# Swapping side chains on a minibinder for a HEPN domain protein

A phenylalanine sits in a helical stretch of this target, surrounded by valines, a leucine and a proline, with polar and charged residues farther along the site. The target is pEK499-p136, a HEPN domain-containing protein from the Parcubacteria group, and the sequence here may be just one domain of it.

Target: MDKDNFFIKSQIESNIRGIVQLINTGVFGADVLRVFREPVFVSIALKLNDLLQKFDRLGHRIVFNEDISVSDVDITELTRRVRNAICHLDSHENILDEESQIKFVFNIMVGKVPNAIVIDGKSYGAEYEDDVAFFYGEYRIYLKRHIIRLIQESKEIYKKLYNRELHL

Starting 78-residue minibinder: DIEAKIIKILLGSKSPLIKLVAGDYLSAIQEFLREISSSSKNEKAREEKLAEAERFISAILEVLEQLAADDDDDDDDD

Structure prediction before any mutation:
């Protein structure tokens, strides 16, 4: 993968800008927009996964693992698993995975909601009053602690790759 | 009309994921409009909801057009 390929550079820029645009709509804070929350999260997950996979192939994998609800998974792998759970019906491998049916249930929790989901006797919740948690089954992604952090780290990687600031 | 632009993206895209996303937004817009029609108690509350929706839908169209133009190089989990 060539970092100087026009398509690759344009896709990295478009992913970062698109995610920021979607967050800035206020959709996850405004109750009147609640019907849009799932499709907006899906759009963010698609863009994030494309972004993080490109960074990984370019030798700049983002590897942090704080606040991840599954063991031995960094944020890049978590994002890939969430994207694949969303696209289960479009993947040949995911069509045959009966246990993945539970993982396709989208839930959003604004603020602190302890023990909100129980799967196989294990409970999951949103742990931070100042954040928003997105759930696809056992997979949890936070708006501030994960997505906004990923955008900050992605801008730093962009500067490292291209020797200039990405202006948003 | 906004729904017509989303339908154009849905029909014109060769990506199954983009079609799925465009369809989900169209359904969400239709549900939102039904909720506003049935649940708004006064004109001021309805106007506030429509104003927020207008800003949001404009941002959505911009992102969807970018997704359709970029088209699709998401790999499966392999």

Nothing here was tested at the bench: all structures and effects on binding are model predictions.

That phenylalanine is the target's F36. The binder faces the site with its second and third helices, followed by an acidic tail. Every swap changes the binder, and every step is compared with the baseline, the best design up to that point.

1. What happens to binding when the binder carries Y25V? It probably deteriorates. On the second helix, Y25 lies against the target's P39 and V40 and hydrogen bonds to S43 and the P39 backbone. With valine, the model cannot place the binder reliably. A short side chain presumably cannot fill the ring's space, and Y25 stays.

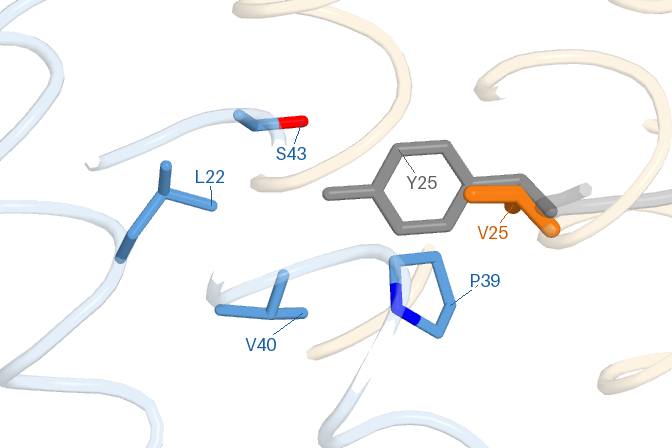
Y25V near the target's L22, P39, V40 and S43, with the old side chain gray, the new one orange and target residues blue. These views use one predicted model apiece and draw its polar contacts as dashes; the text goes by what most predictions agree on, which may be fewer bonds.

2. Is E35D enhancing, neutral or detrimental for affinity? Neutral, by prediction. E35, on the second helix, forms a salt bridge with the target's R34, while the shorter aspartate only grazes R34 and V35. The bridge looks dispensable, but with no gain the baseline stands.

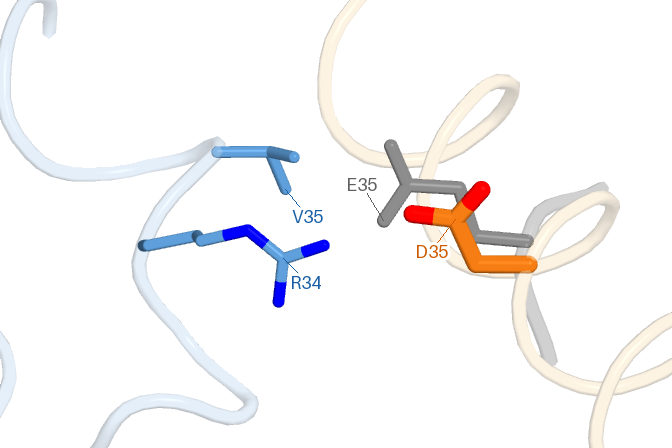
E35D beside the target's R34 and V35.

3. Is D70S harmful or helpful? Neither, the model suggests. D70, on the third helix, only brushes the target's Q11, and serine makes no lasting contact. There seems to be little to lose here, and the swap is not kept.

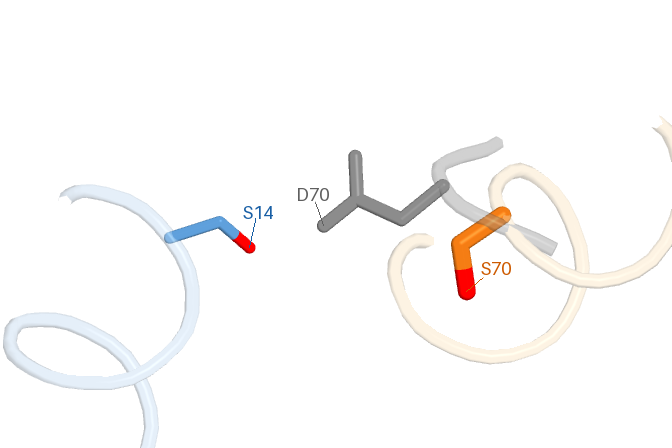
D70S near the target's S14.

4. Does F56Y+L67P raise, reduce or preserve affinity? It is predicted to reduce it. On the third helix, F56 nestles among the target's T25, V27, L33, F36 and V40, and L67 rests against K47. The variant has no trustworthy pose and is dropped. A hydroxyl may suit that greasy pocket poorly, and proline tends to break helices, so either swap could be responsible.

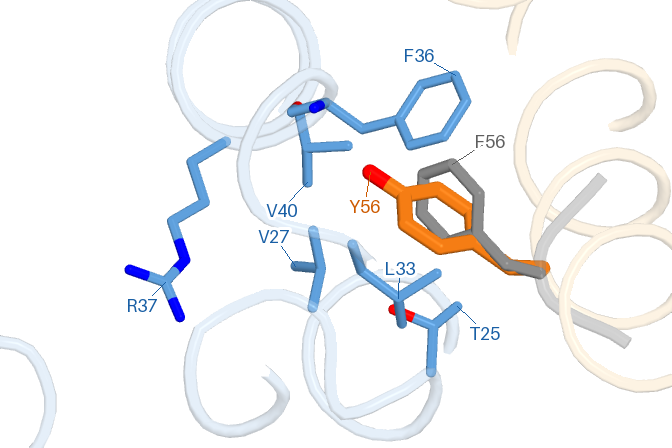
F56Y among the target's T25, V27, L33, F36, R37 and V40.

5. Can I make D75E without losing binding? Yes, predicted binding holds steady. In the tail, D75 makes a backbone hydrogen bond to the target's R83, whereas glutamate keeps no regular contact. That bond appears to matter little, and the baseline is unchanged.

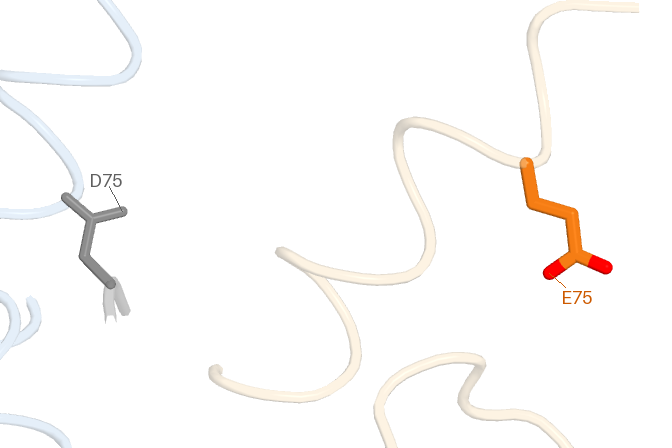
D75E, with the old binder overlaid on the new pose and no target residue close enough to draw.

6. How does binding respond to A53V? It probably improves. Alanine at this third-helix position makes no stable contact, but valine reaches the target's F36. Covering more of that ring plausibly outweighs the lost contact between the binder's F32 and the target's V32. A53V joins the baseline.

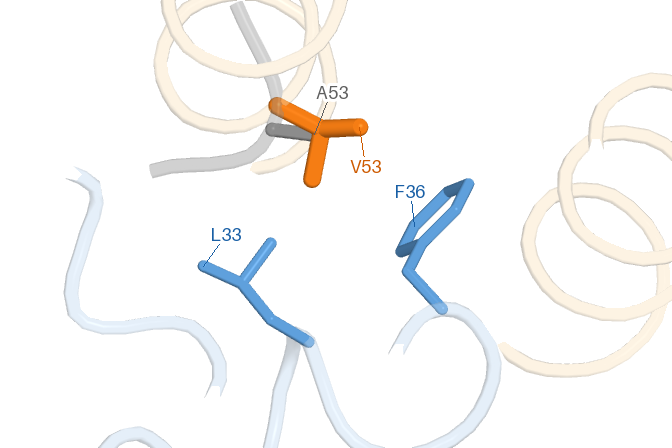
A53V beside the target's L33 and F36.

7. How would you classify E31W? Neutral for predicted affinity. Glutamate and tryptophan both lean on the target's V35 from the second helix. Elsewhere, the binder's V21 and F32 pick up the target's V42 and V32 respectively, while the salt bridge to R34 disappears. These changes may cancel out, and E31 stays.

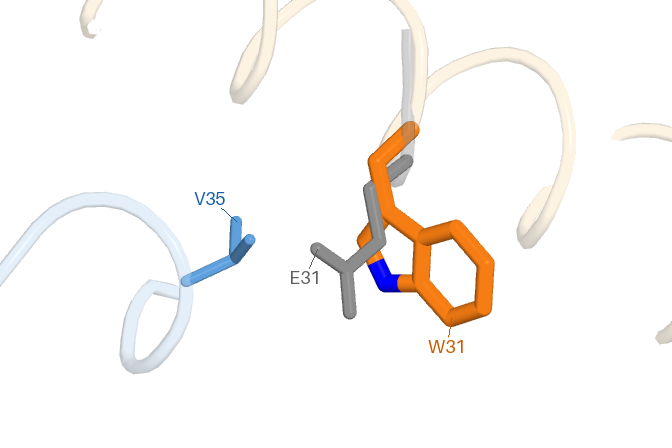
E31W next to the target's V35.

8. Does V53Y hurt or help? It helps a great deal, according to the model. Tyrosine touches the target's F36 as valine did, and the neighbouring binder residue E52 gains contact with the target's L33. A broad aromatic ring probably covers F36 more fully, though the contacts alone do not explain so large a gain. Y53 enters the baseline.

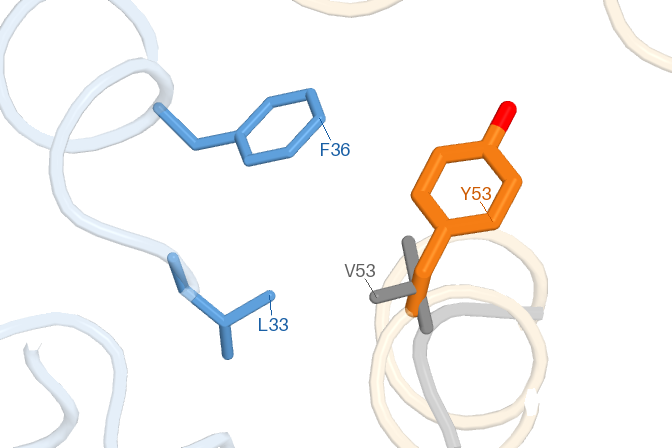
V53Y beside the target's L33 and F36.

9. Which category fits F32D: affinity-enhancing, reducing or neutral? Strongly affinity-reducing, in the prediction. F32 meets the target's F36 from the second helix, and with aspartate the model finds no convincing pose. Trading a ring for a charge is likely costly against such an oily surface. The baseline keeps F32.

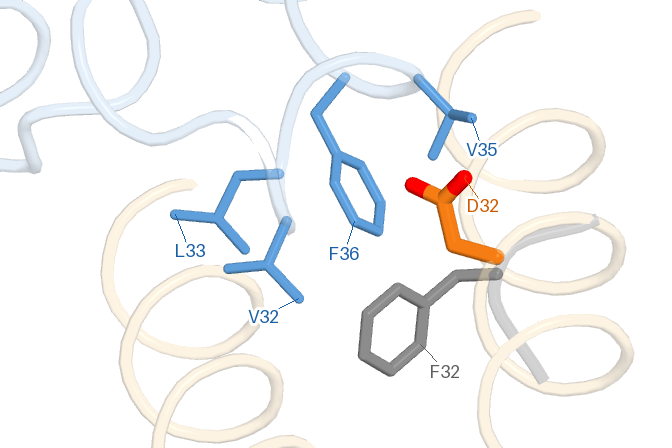
F32D near the target's V32, L33, V35 and F36, with the variant overlaid on the earlier pose.

10. Can I introduce Y25V+E52N and keep binding? No, binding is predicted to drop sharply. Valine still touches the target's P39 but loses V40 and the tyrosine's hydrogen bonds. E52 lay against the target's V32 and L33, while asparagine only skims T25 and L33. Y25V already fared badly alone, but the share due to E52N is unknown. Neither is kept.

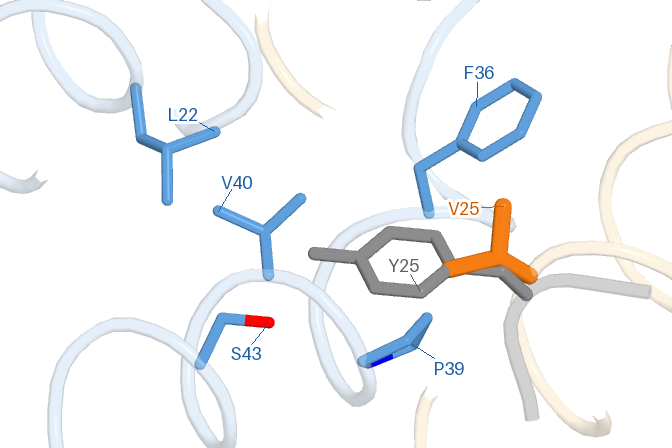
Y25V near the target's L22, F36, P39, V40 and S43.

11. What does D24M+D73A do to binding? It probably improves it. On the second helix, D24 hardly reaches the target's P39, whereas methionine lies across E38, P39 and V42. On the third, alanine gives up D73's hydrogen bond to the target's Q11 and settles against F7. Both replace a charge with nonpolar contact, a plausible benefit that cannot be assigned to either alone. Both join the baseline.

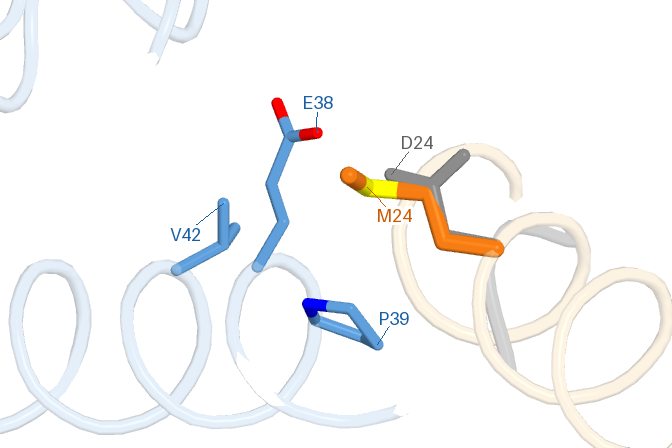
D24M beside the target's E38, P39 and V42.

12. Is the effect of M24E+F32Y enhancing, neutral or detrimental? Detrimental, the model says. Glutamate keeps the target's P39 but loses V42 and brings a negative charge close to E38. Tyrosine touches the target's V32, L33 and V35 as well as F36, yet the pair still does worse. Charge repulsion or a poorly accommodated hydroxyl could explain it, and both swaps are discarded.

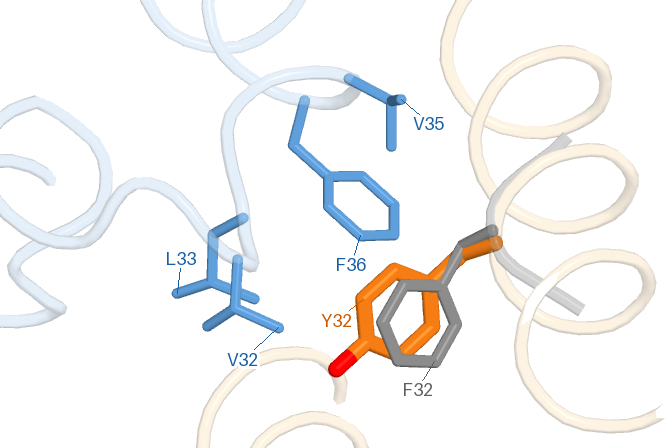
F32Y among the target's V32, L33, V35 and F36.

13. Is Y25F+Y53V helpful or harmful? Harmful, it appears from the prediction. Phenylalanine rests on the target's F36, P39 and V40 without the tyrosine's hydrogen bonds. Valine still meets F36, but the binder's E52 loses the target's L33. Undoing the large gain of step 8 is the likelier cause, and the baseline keeps both tyrosines.

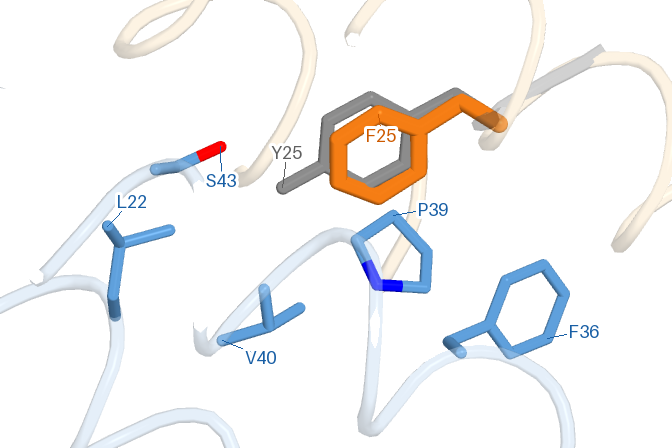
Y25F near the target's L22, F36, P39, V40 and S43.

14. Does D78M enhance affinity, reduce it or leave it alone? Computed affinity stays about the same. The binder's last residue just grazes the target's R83 as aspartate and finds no steady partner as methionine. A nonpolar side chain presumably needs a surface to lie against, and D78 remains.

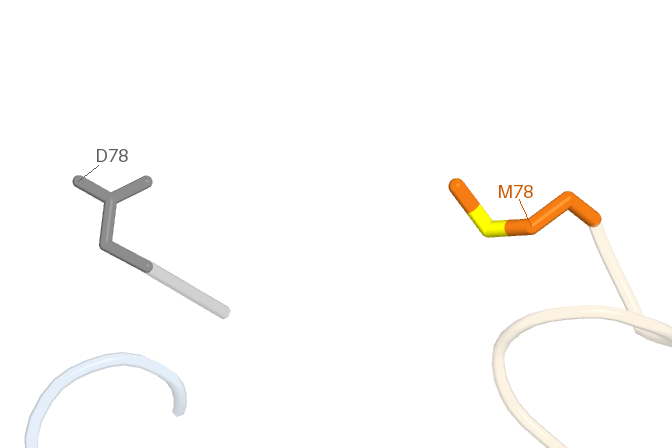
D78M, with the old binder overlaid on the new pose and no target residue close enough to draw.

15. Can I use A28N without giving up binding? Yes, binding is expected to hold. Asparagine keeps this second-helix position's contacts with the target's V35 and F36 and adds a hydrogen bond to the V35 backbone, while the binder's M24 loses the target's V42. The new bond may only repay the cost of stripping water from an amide. A28 stays.

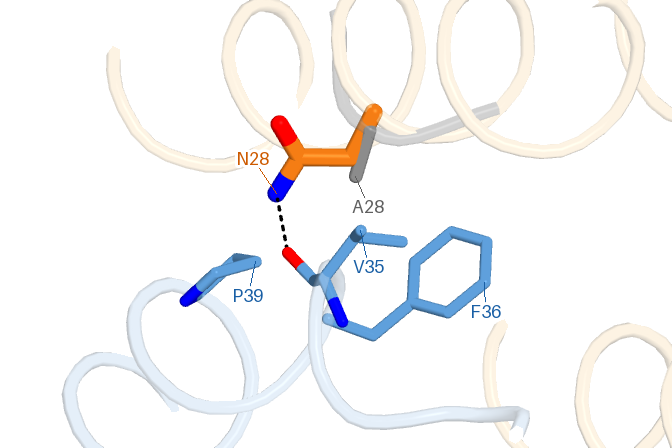
A28N beside the target's V35, F36 and P39.

16. What happens when the current baseline carries D75E? Binding probably stays level. Neither acid holds on to the target here. The binder's L17 and L20 gain contacts with the target's I86 and L89 respectively, to no evident benefit, so the swap is left out.

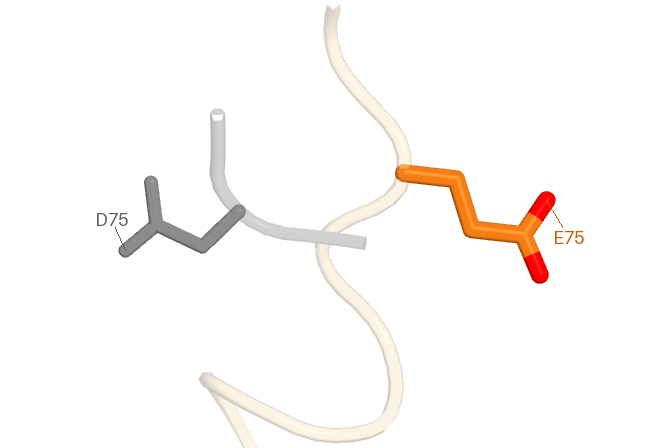
D75E, with the old binder overlaid on the new pose and no target residue within drawing range.

17. How should Y25F+L67F be classified? As neutral for modelled affinity. F25 again keeps ring contact with the target while losing the hydrogen bonds, and position 67 shifts from the target's S43 and K47 to L46 and K47. The binder's E62 also loses its bond to the target's Q21. The ring at 25 may matter more than its hydroxyl, although F67 could be masking a loss. The baseline stands.

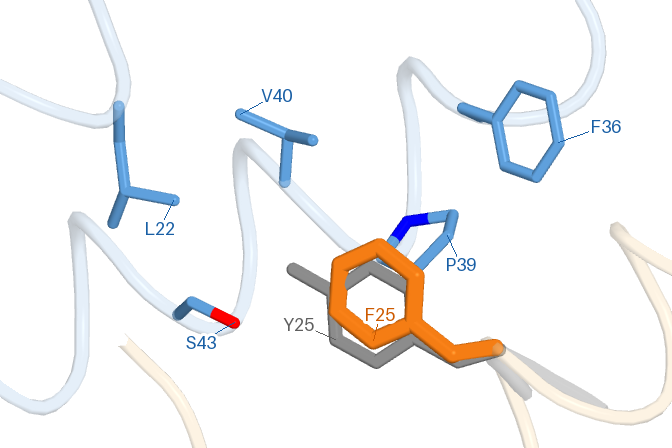
Y25F beside the target's L22, F36, P39, V40 and S43.

18. Does F32Y+D70T harm or help? It does considerable harm, by prediction. The binder shifts on the target, and Y32 has no stable contact where F32 met the target's F36. Threonine only brushes the target's Q11 and S14, losing the hydrogen bond that D70 makes to S14 in this baseline. The binder's M24 also slips off the target's E38 and V42. F32Y has now appeared in two losing pairs, which is suggestive but does not isolate it. Neither swap is kept.

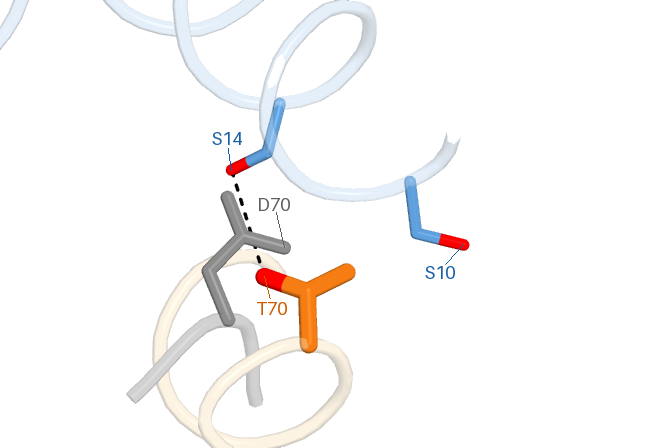
D70T near the target's S10 and S14, with the old binder overlaid on the new pose.

The best design overall comes from step 11 and carries D24M+A53Y+D73A relative to the start. It is predicted to be far better than the starting binder, with a confidently modelled interface.

Final design: DIEAKIIKILLGSKSPLIKLVAGMYLSAIQEFLREISSSSKNEKAREEKLAEYERFISAILEVLEQLAADDDADDDDD

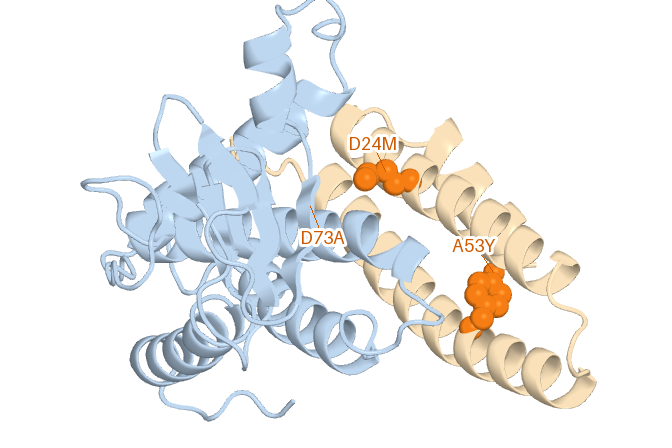
The final complex, with the target pale blue, the binder pale orange and side chains that differ from the start as orange spheres.

So what does this target want? The predictions favor aromatic side chains around its F36 and the neighbouring nonpolar surface. At binder position 53, tyrosine beats valine, which beats alanine. Phenylalanine remains the choice at 32 and 56, though tyrosine there was only tried alongside other swaps. Position 25 favors a ring against the target's P39 and V40, with tyrosine the best-supported option. Toward the edges, the predictions favor methionine at 24 and alanine at 73, taken together.

They argue against aspartate at binder position 32 and valine at 25 and, less certainly, against glutamate at 24 beside the target's E38 or proline at 67. The single swaps at binder positions 28, 31, 35, 70, 75 and 78 make little predicted difference, even when they add or remove a hydrogen bond or salt bridge.